# Single-residue edits to a minibinder against a histidine kinase

The target is a histidine kinase from unclassified Leptolyngbyaceae.

Target sequence: MAIALVSSKQNWILQLQQKIEALNQSNLEKDSFLSTASHELRNPITNILMAVQMLKKAPTKERIQRYLEVLQAKSNRELELIDDLLDLQRLETHPYPAKLETITLQDWIPMLAEPFQVRAQARQQTLQVNVPPYLPAITVDSSSLKRVLTELLNNACKYTAPSGRIALEIY

Starting binder sequence: DDDDDDDAIALAFDRLLSEIELEYRKAAAVMASASGSGGSGSDDDDRLLRRALERFRDRFRDLIDFTDRVLERRKRRRRR

All structures and binding effects described here are computed predictions, not experimental measurements.

## F56K

F56K, in binder helix 2, sharply decreases predicted affinity relative to the starting design, the initial parent. Phe56 sits against target Leu41, Ile45 and Ile82, whereas the mutant cannot be placed reliably. A charged lysine probably suits this hydrophobic patch poorly, and Phe56 is retained.

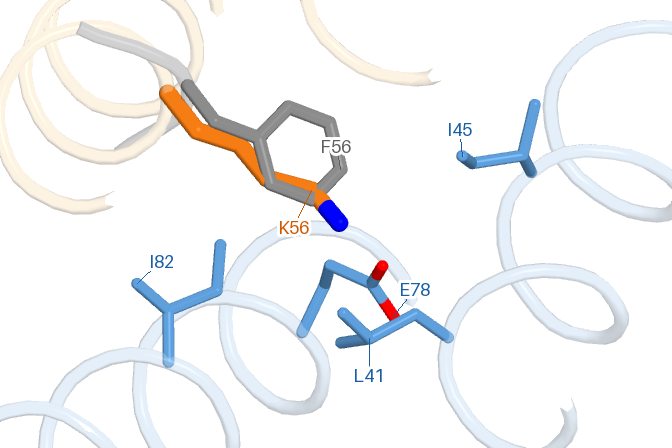
F56K overlaid on the parent's pose, with the old side chain gray, the new one orange, and target Leu41, Ile45, Glu78 and Ile82 blue. In every panel, a dashed line is a polar contact in that particular model; some don't hold up in repeat predictions, and the text doesn't count them.

## Y24D

The helix 1 mutant Y24D ranks worse than the parent and is dropped. Tyr24 hydrogen-bonds to the backbone of target Ser38 and contacts Leu41, Arg42 and Ile45. The mutant's binding mode is uncertain, but a short, charged aspartate is unlikely to supply the same reach or nonpolar surface.

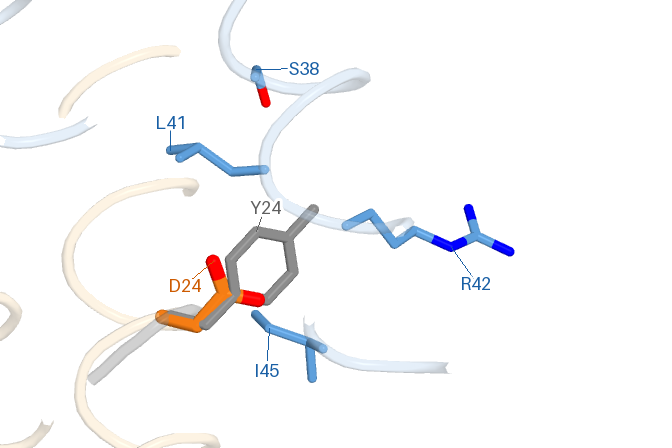
Y24D overlaid on the parent's pose, with target Ser38, Leu41, Arg42 and Ile45.

## L49M

With L49M in helix 2, predicted affinity is essentially unchanged. Methionine keeps leucine's contact with target Gln89 and also reaches Leu34, while binder Tyr24 loses contact with target Leu41. These changes may offset each other, and the parent keeps Leu49.

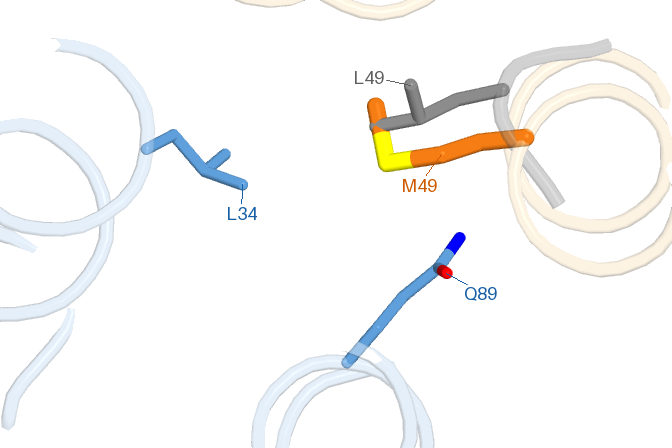
L49M beside target Leu34 and Gln89.

## D46V

D46V in helix 2 brings a large predicted loss and is discarded. Asp46 makes a backbone hydrogen bond to target Gln89 and touches Thr93; the mutant has no dependable pose. Valine has the same backbone groups, so these contacts do not readily explain the loss. Aspartate may help stabilize the start of the helix.

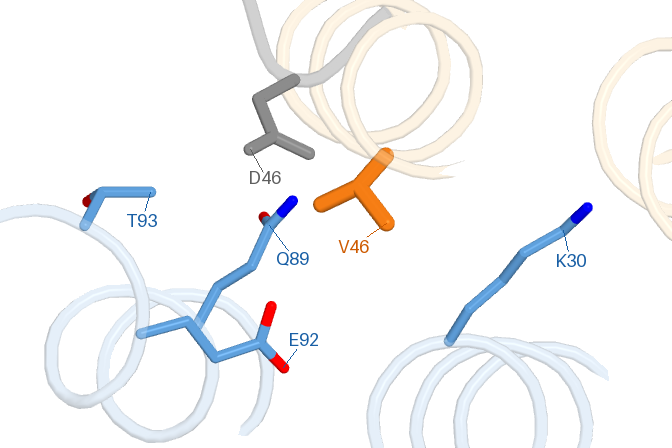
D46V with target Lys30, Gln89, Glu92 and Thr93.

## L17I

The L17I mutant, altered in helix 1, ranks about level with the parent. Both isomers contact target Leu49 and Val52, suggesting that this nonpolar patch accepts either branching pattern. Leu17 stays.

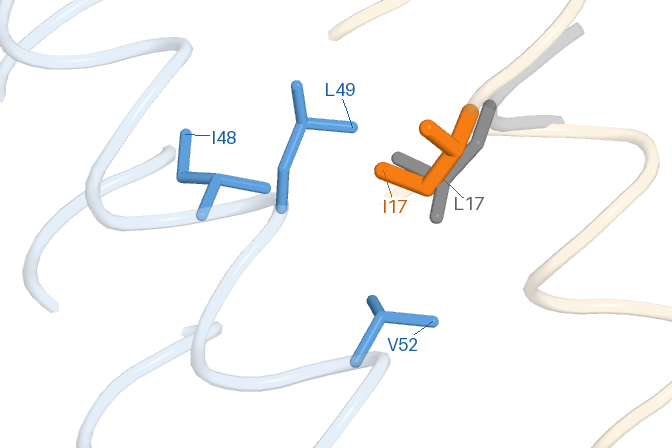
L17I near target Ile48, Leu49 and Val52.

## R50F

The modelled interaction gets weaker with R50F in helix 2, so Arg50 remains. The arginine lies near the like charge of target Arg90, yet removing that apparent repulsion leaves the binder without a well-defined placement. An aromatic ring may be poorly suited to these partly polar surroundings.

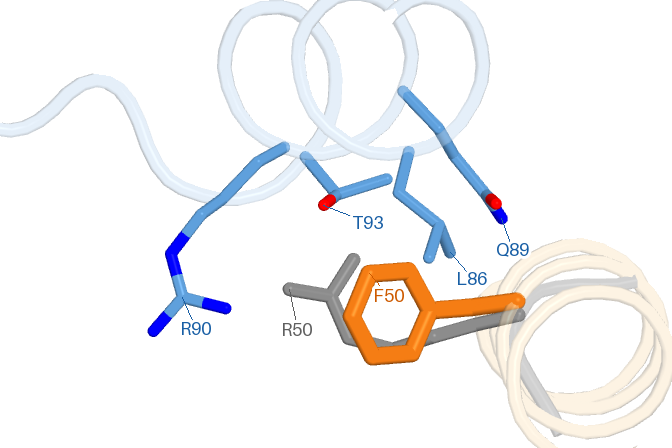
R50F overlaid on the parent's pose, with target Leu86, Gln89, Arg90 and Thr93.

## L53A

L53A in helix 2 ranks far worse and is not kept. Leu53 rests against target Leu85 and Leu86, while the mutant's position on the target is unresolved. Alanine's methyl group is probably too small to cover these leucines.

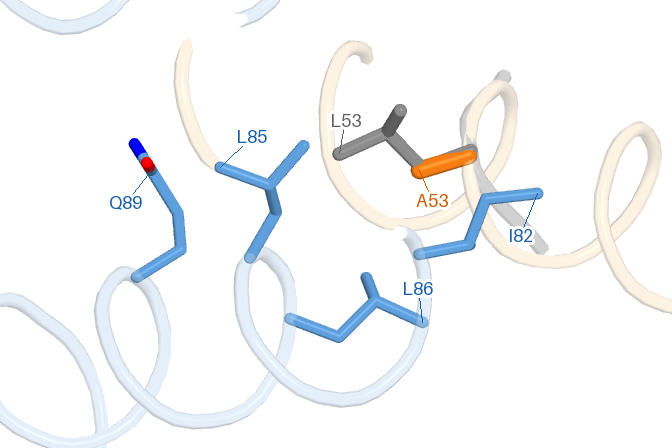
L53A with target Ile82, Leu85, Leu86 and Gln89.

## Y24L

Predicted affinity decreases with Y24L in helix 1, and the parent stands. No reliable complex emerges, and leucine's side chain cannot reproduce tyrosine's hydrogen bond to target Ser38. Together with Y24D, this suggests that neither polarity nor hydrophobicity alone replaces a hydroxyl-bearing ring lying along target Leu41, Arg42 and Ile45.

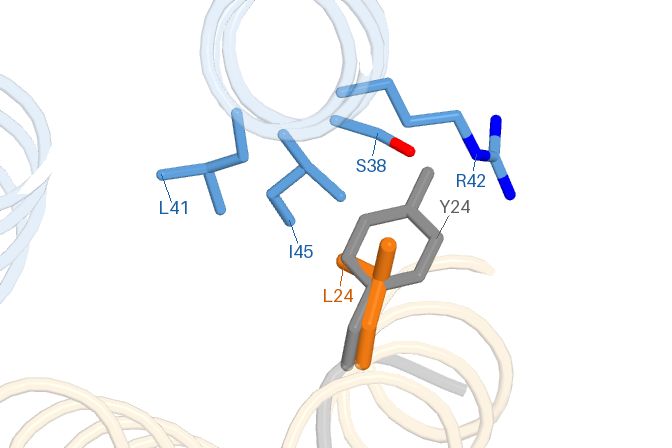
Y24L beside target Ser38, Leu41, Arg42 and Ile45.

## M31F

M31F, in helix 1, gives a predicted loss and is set aside. Met31 lies against target Leu34, Ala37 and Ser38, but the mutant cannot be positioned with confidence. A flexible methionine may follow this surface more easily than a rigid ring.

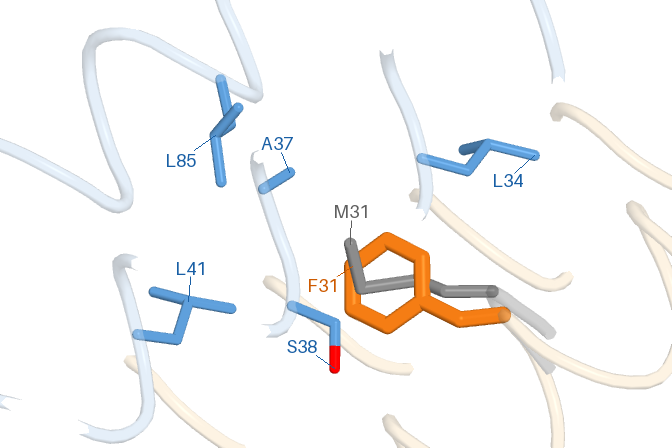
M31F with target Leu34, Ala37, Ser38, Leu41 and Leu85.

## F60I

F60I, in helix 2, gives a large predicted gain, and this mutant becomes the parent. Phe60 contacts target Ile48, Ser75, Glu78 and Ile82. Ile60 keeps Ser75 and Glu78, gives up the two isoleucines and adds Leu79, while binder Leu63 now meets target Ile48. The smaller, still hydrophobic side chain may let the helices settle together more comfortably, with a neighbor covering surface that the ring vacates.

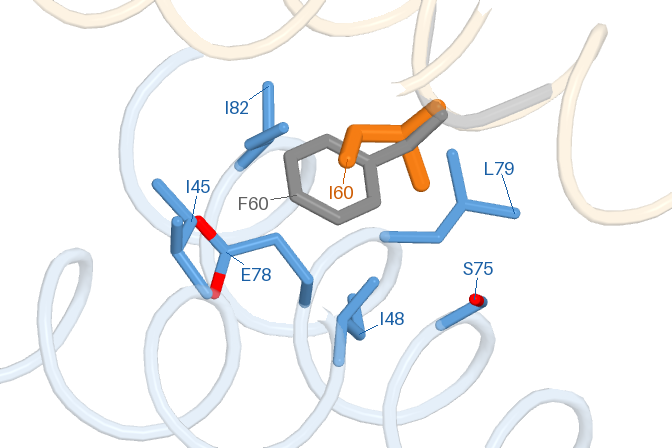
F60I among target Ile45, Ile48, Ser75, Glu78, Leu79 and Ile82.

## R57Y

Against the parent carrying Ile60, the helix 2 edit R57Y makes the modelled interaction much weaker. Arg57 forms a salt bridge with target Asp83 and runs along Leu79, Ile82 and Leu86. Tyrosine keeps only Leu79 and Ile82, and binder Thr67 loses contact with target Gln72. Arginine, which is retained, probably fits because it combines a long aliphatic stem with a positive tip.

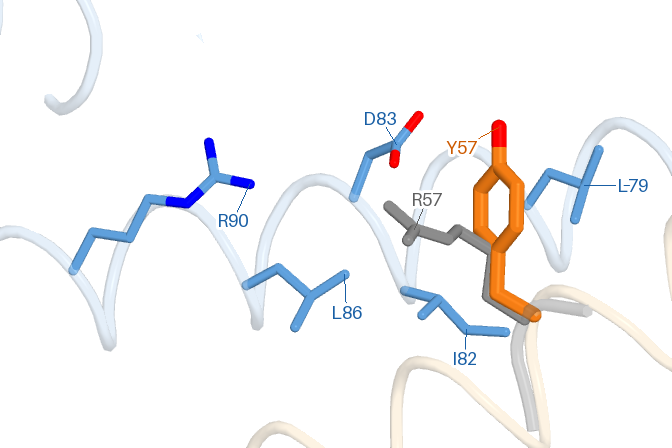
R57Y with target Leu79, Ile82, Asp83, Leu86 and Arg90.

## F56I

The F56I mutant ranks far worse and is discarded. In the current parent, Phe56 extends from helix 2 to target Leu41, Ile45, Glu78 and Ile82; with isoleucine, the bound arrangement is uncertain. The exchange favored at binder position 60 thus does not transfer here, perhaps because this site needs the ring's breadth.

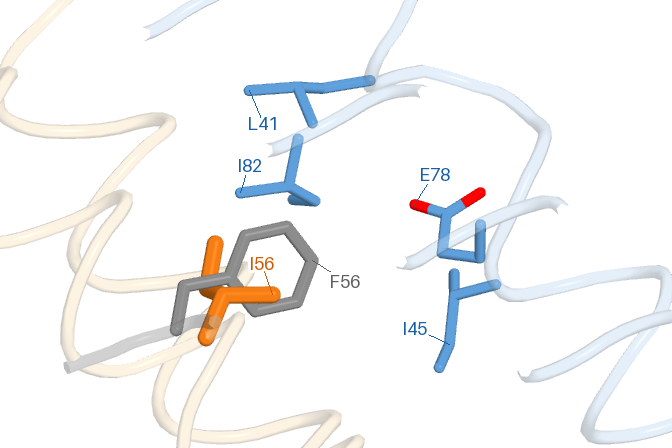
F56I beside target Leu41, Ile45, Glu78 and Ile82.

## F56L

F56L, at the same helix 2 position, greatly decreases predicted affinity. Leucine holds on to target Ile82 but loses Leu41, Ile45 and Glu78, and a new contact between binder Ile20 and target Ile45 appears not to compensate. The lysine, isoleucine and leucine mutants together suggest that aromatic size and shape matter here. Phe56 stays.

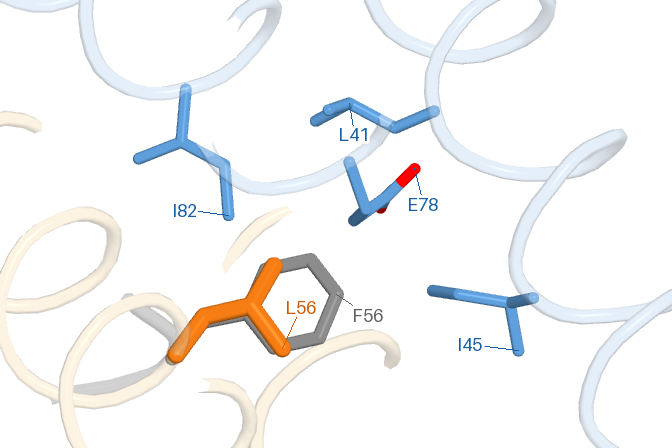
F56L with target Leu41, Ile45, Glu78 and Ile82.

## R50N

A predicted loss follows R50N in helix 2, and the edit is dropped. In this parent, Arg50 only grazes target Leu86, Gln89 and Thr93. Asparagine settles against Leu86, but binder Leu49 loses contact with target Gln89. Since aromatic and small polar replacements both rank worse, arginine's length or charge may matter, although the contacts leave the cause unclear.

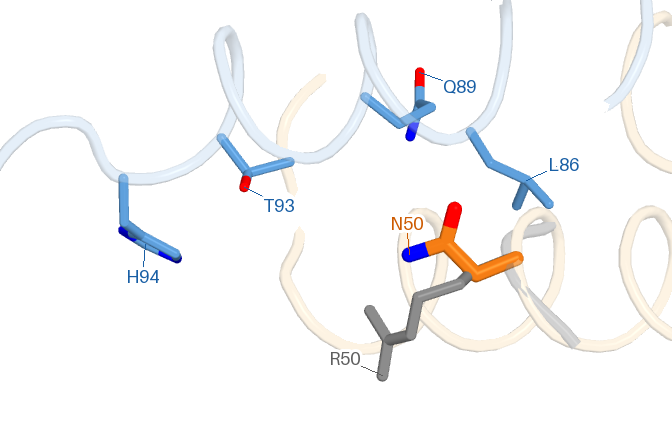
R50N near target Leu86, Gln89, Thr93 and His94.

## A10I

Predicted affinity increases with A10I in helix 1, and the edit joins F60I in the parent. Ala10 scarcely reaches target Lys56, whereas isoleucine contacts both Leu55 and Lys56. The added nonpolar surface plausibly covers the leucine and the lysine's aliphatic stem, outweighing a lost contact between binder Thr67 and target Leu68.

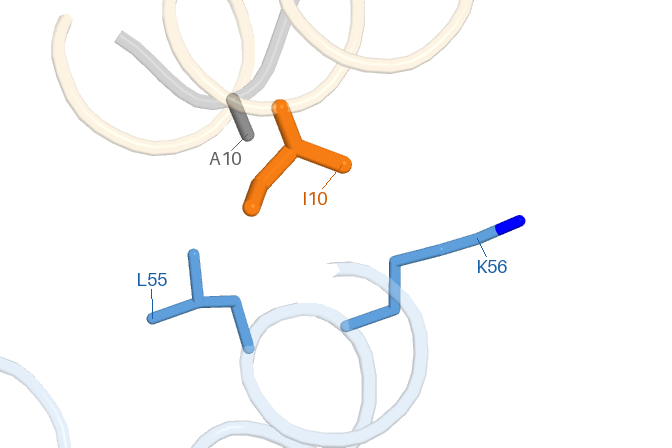
A10I beside target Leu55 and Lys56.

## R47K

R47K in helix 2 leaves the modelled interaction about as strong as before and is not carried forward. Arg47 just brushes target Gln89, and lysine has no persistent partner on the target. A charge-preserving exchange at such a peripheral site probably alters little.

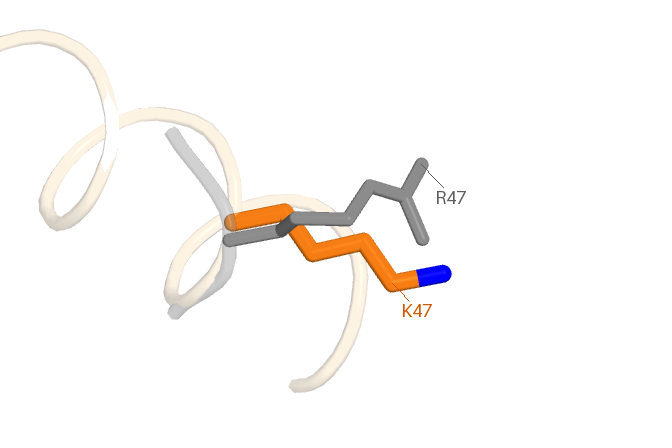
R47K, with no target residue close enough to be drawn.

## S37A

The loop mutant S37A ranks much like the parent, which keeps Ser37. Neither serine nor alanine makes lasting contact with the target, consistent with a position outside the interface.

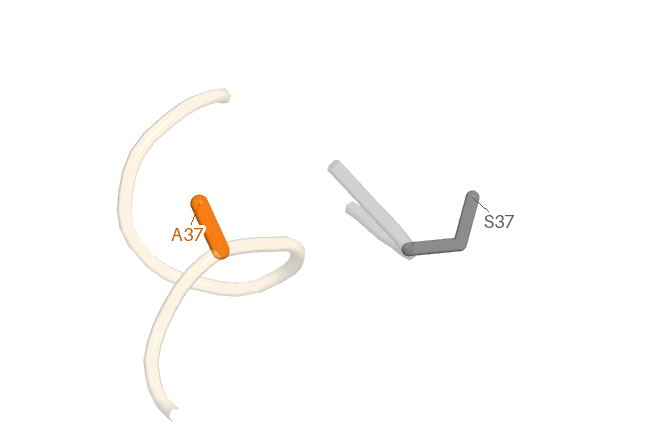
S37A with the parent overlaid on the mutant's pose and no target residue near enough to be drawn.

## R74M

With R74M in helix 2, the modelled interaction weakens, and Arg74 is kept. The arginine hydrogen-bonds to target Gln65 and the backbone of Lys61 while touching Ile64. Methionine contacts Ile64 and Gln65 without those bonds, and binder Thr67 regains target Leu68. Losing arginine's hydrogen-bond donors is the likely cost.

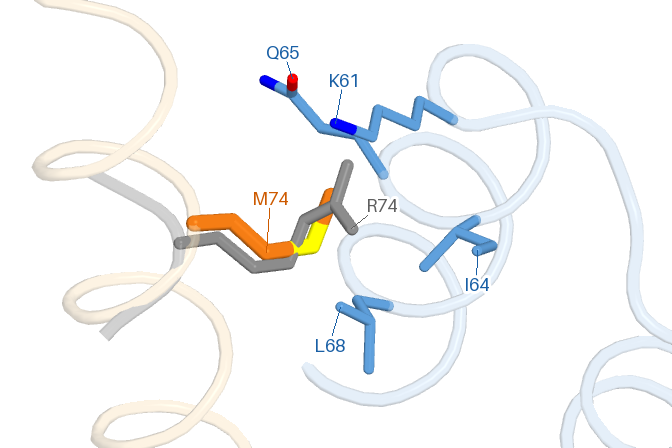
R74M with target Lys61, Ile64, Gln65 and Leu68.

## The design carrying A10I and F60I

The best design overall combines A10I and F60I. It ranks far better than the starting design, and its interface is predicted with confidence.

Final binder sequence: DDDDDDDAIILAFDRLLSEIELEYRKAAAVMASASGSGGSGSDDDDRLLRRALERFRDRIRDLIDFTDRVLERRKRRRRR

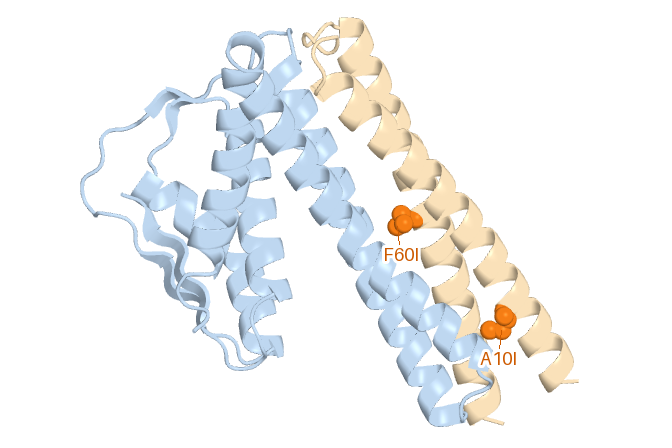
The final complex, with the target pale blue, the binder pale orange, and the side chains changed by A10I and F60I as orange spheres.

The predictions favor a binder whose two helices cover the target's hydrophobic helical surface with side chains sized to each site. At the center, they favor phenylalanine at binder position 56, against target Leu41, Ile45 and Ile82, and leucine at 53, against target Leu85 and Leu86. Isoleucine is preferred to the larger phenylalanine at binder position 60 and to the smaller alanine at 10. Flexible methionine is preferred to phenylalanine at 31.

The favored polar interactions come from side chains that also offer nonpolar surface: binder Tyr24 reaching the backbone of target Ser38, binder Arg57 pairing with target Asp83, and binder Arg74 bonding to target Lys61 and Gln65. The predictions also favor keeping binder Asp46 and Arg50, for less evident reasons, while the conservative edits at 17, 37, 47 and 49 make little difference.

For predicted affinity, the changes to avoid are trading the rings at binder positions 24 and 56 for aliphatic or charged side chains, truncating Leu53, and replacing the arginines that make salt bridges or hydrogen bonds with the target.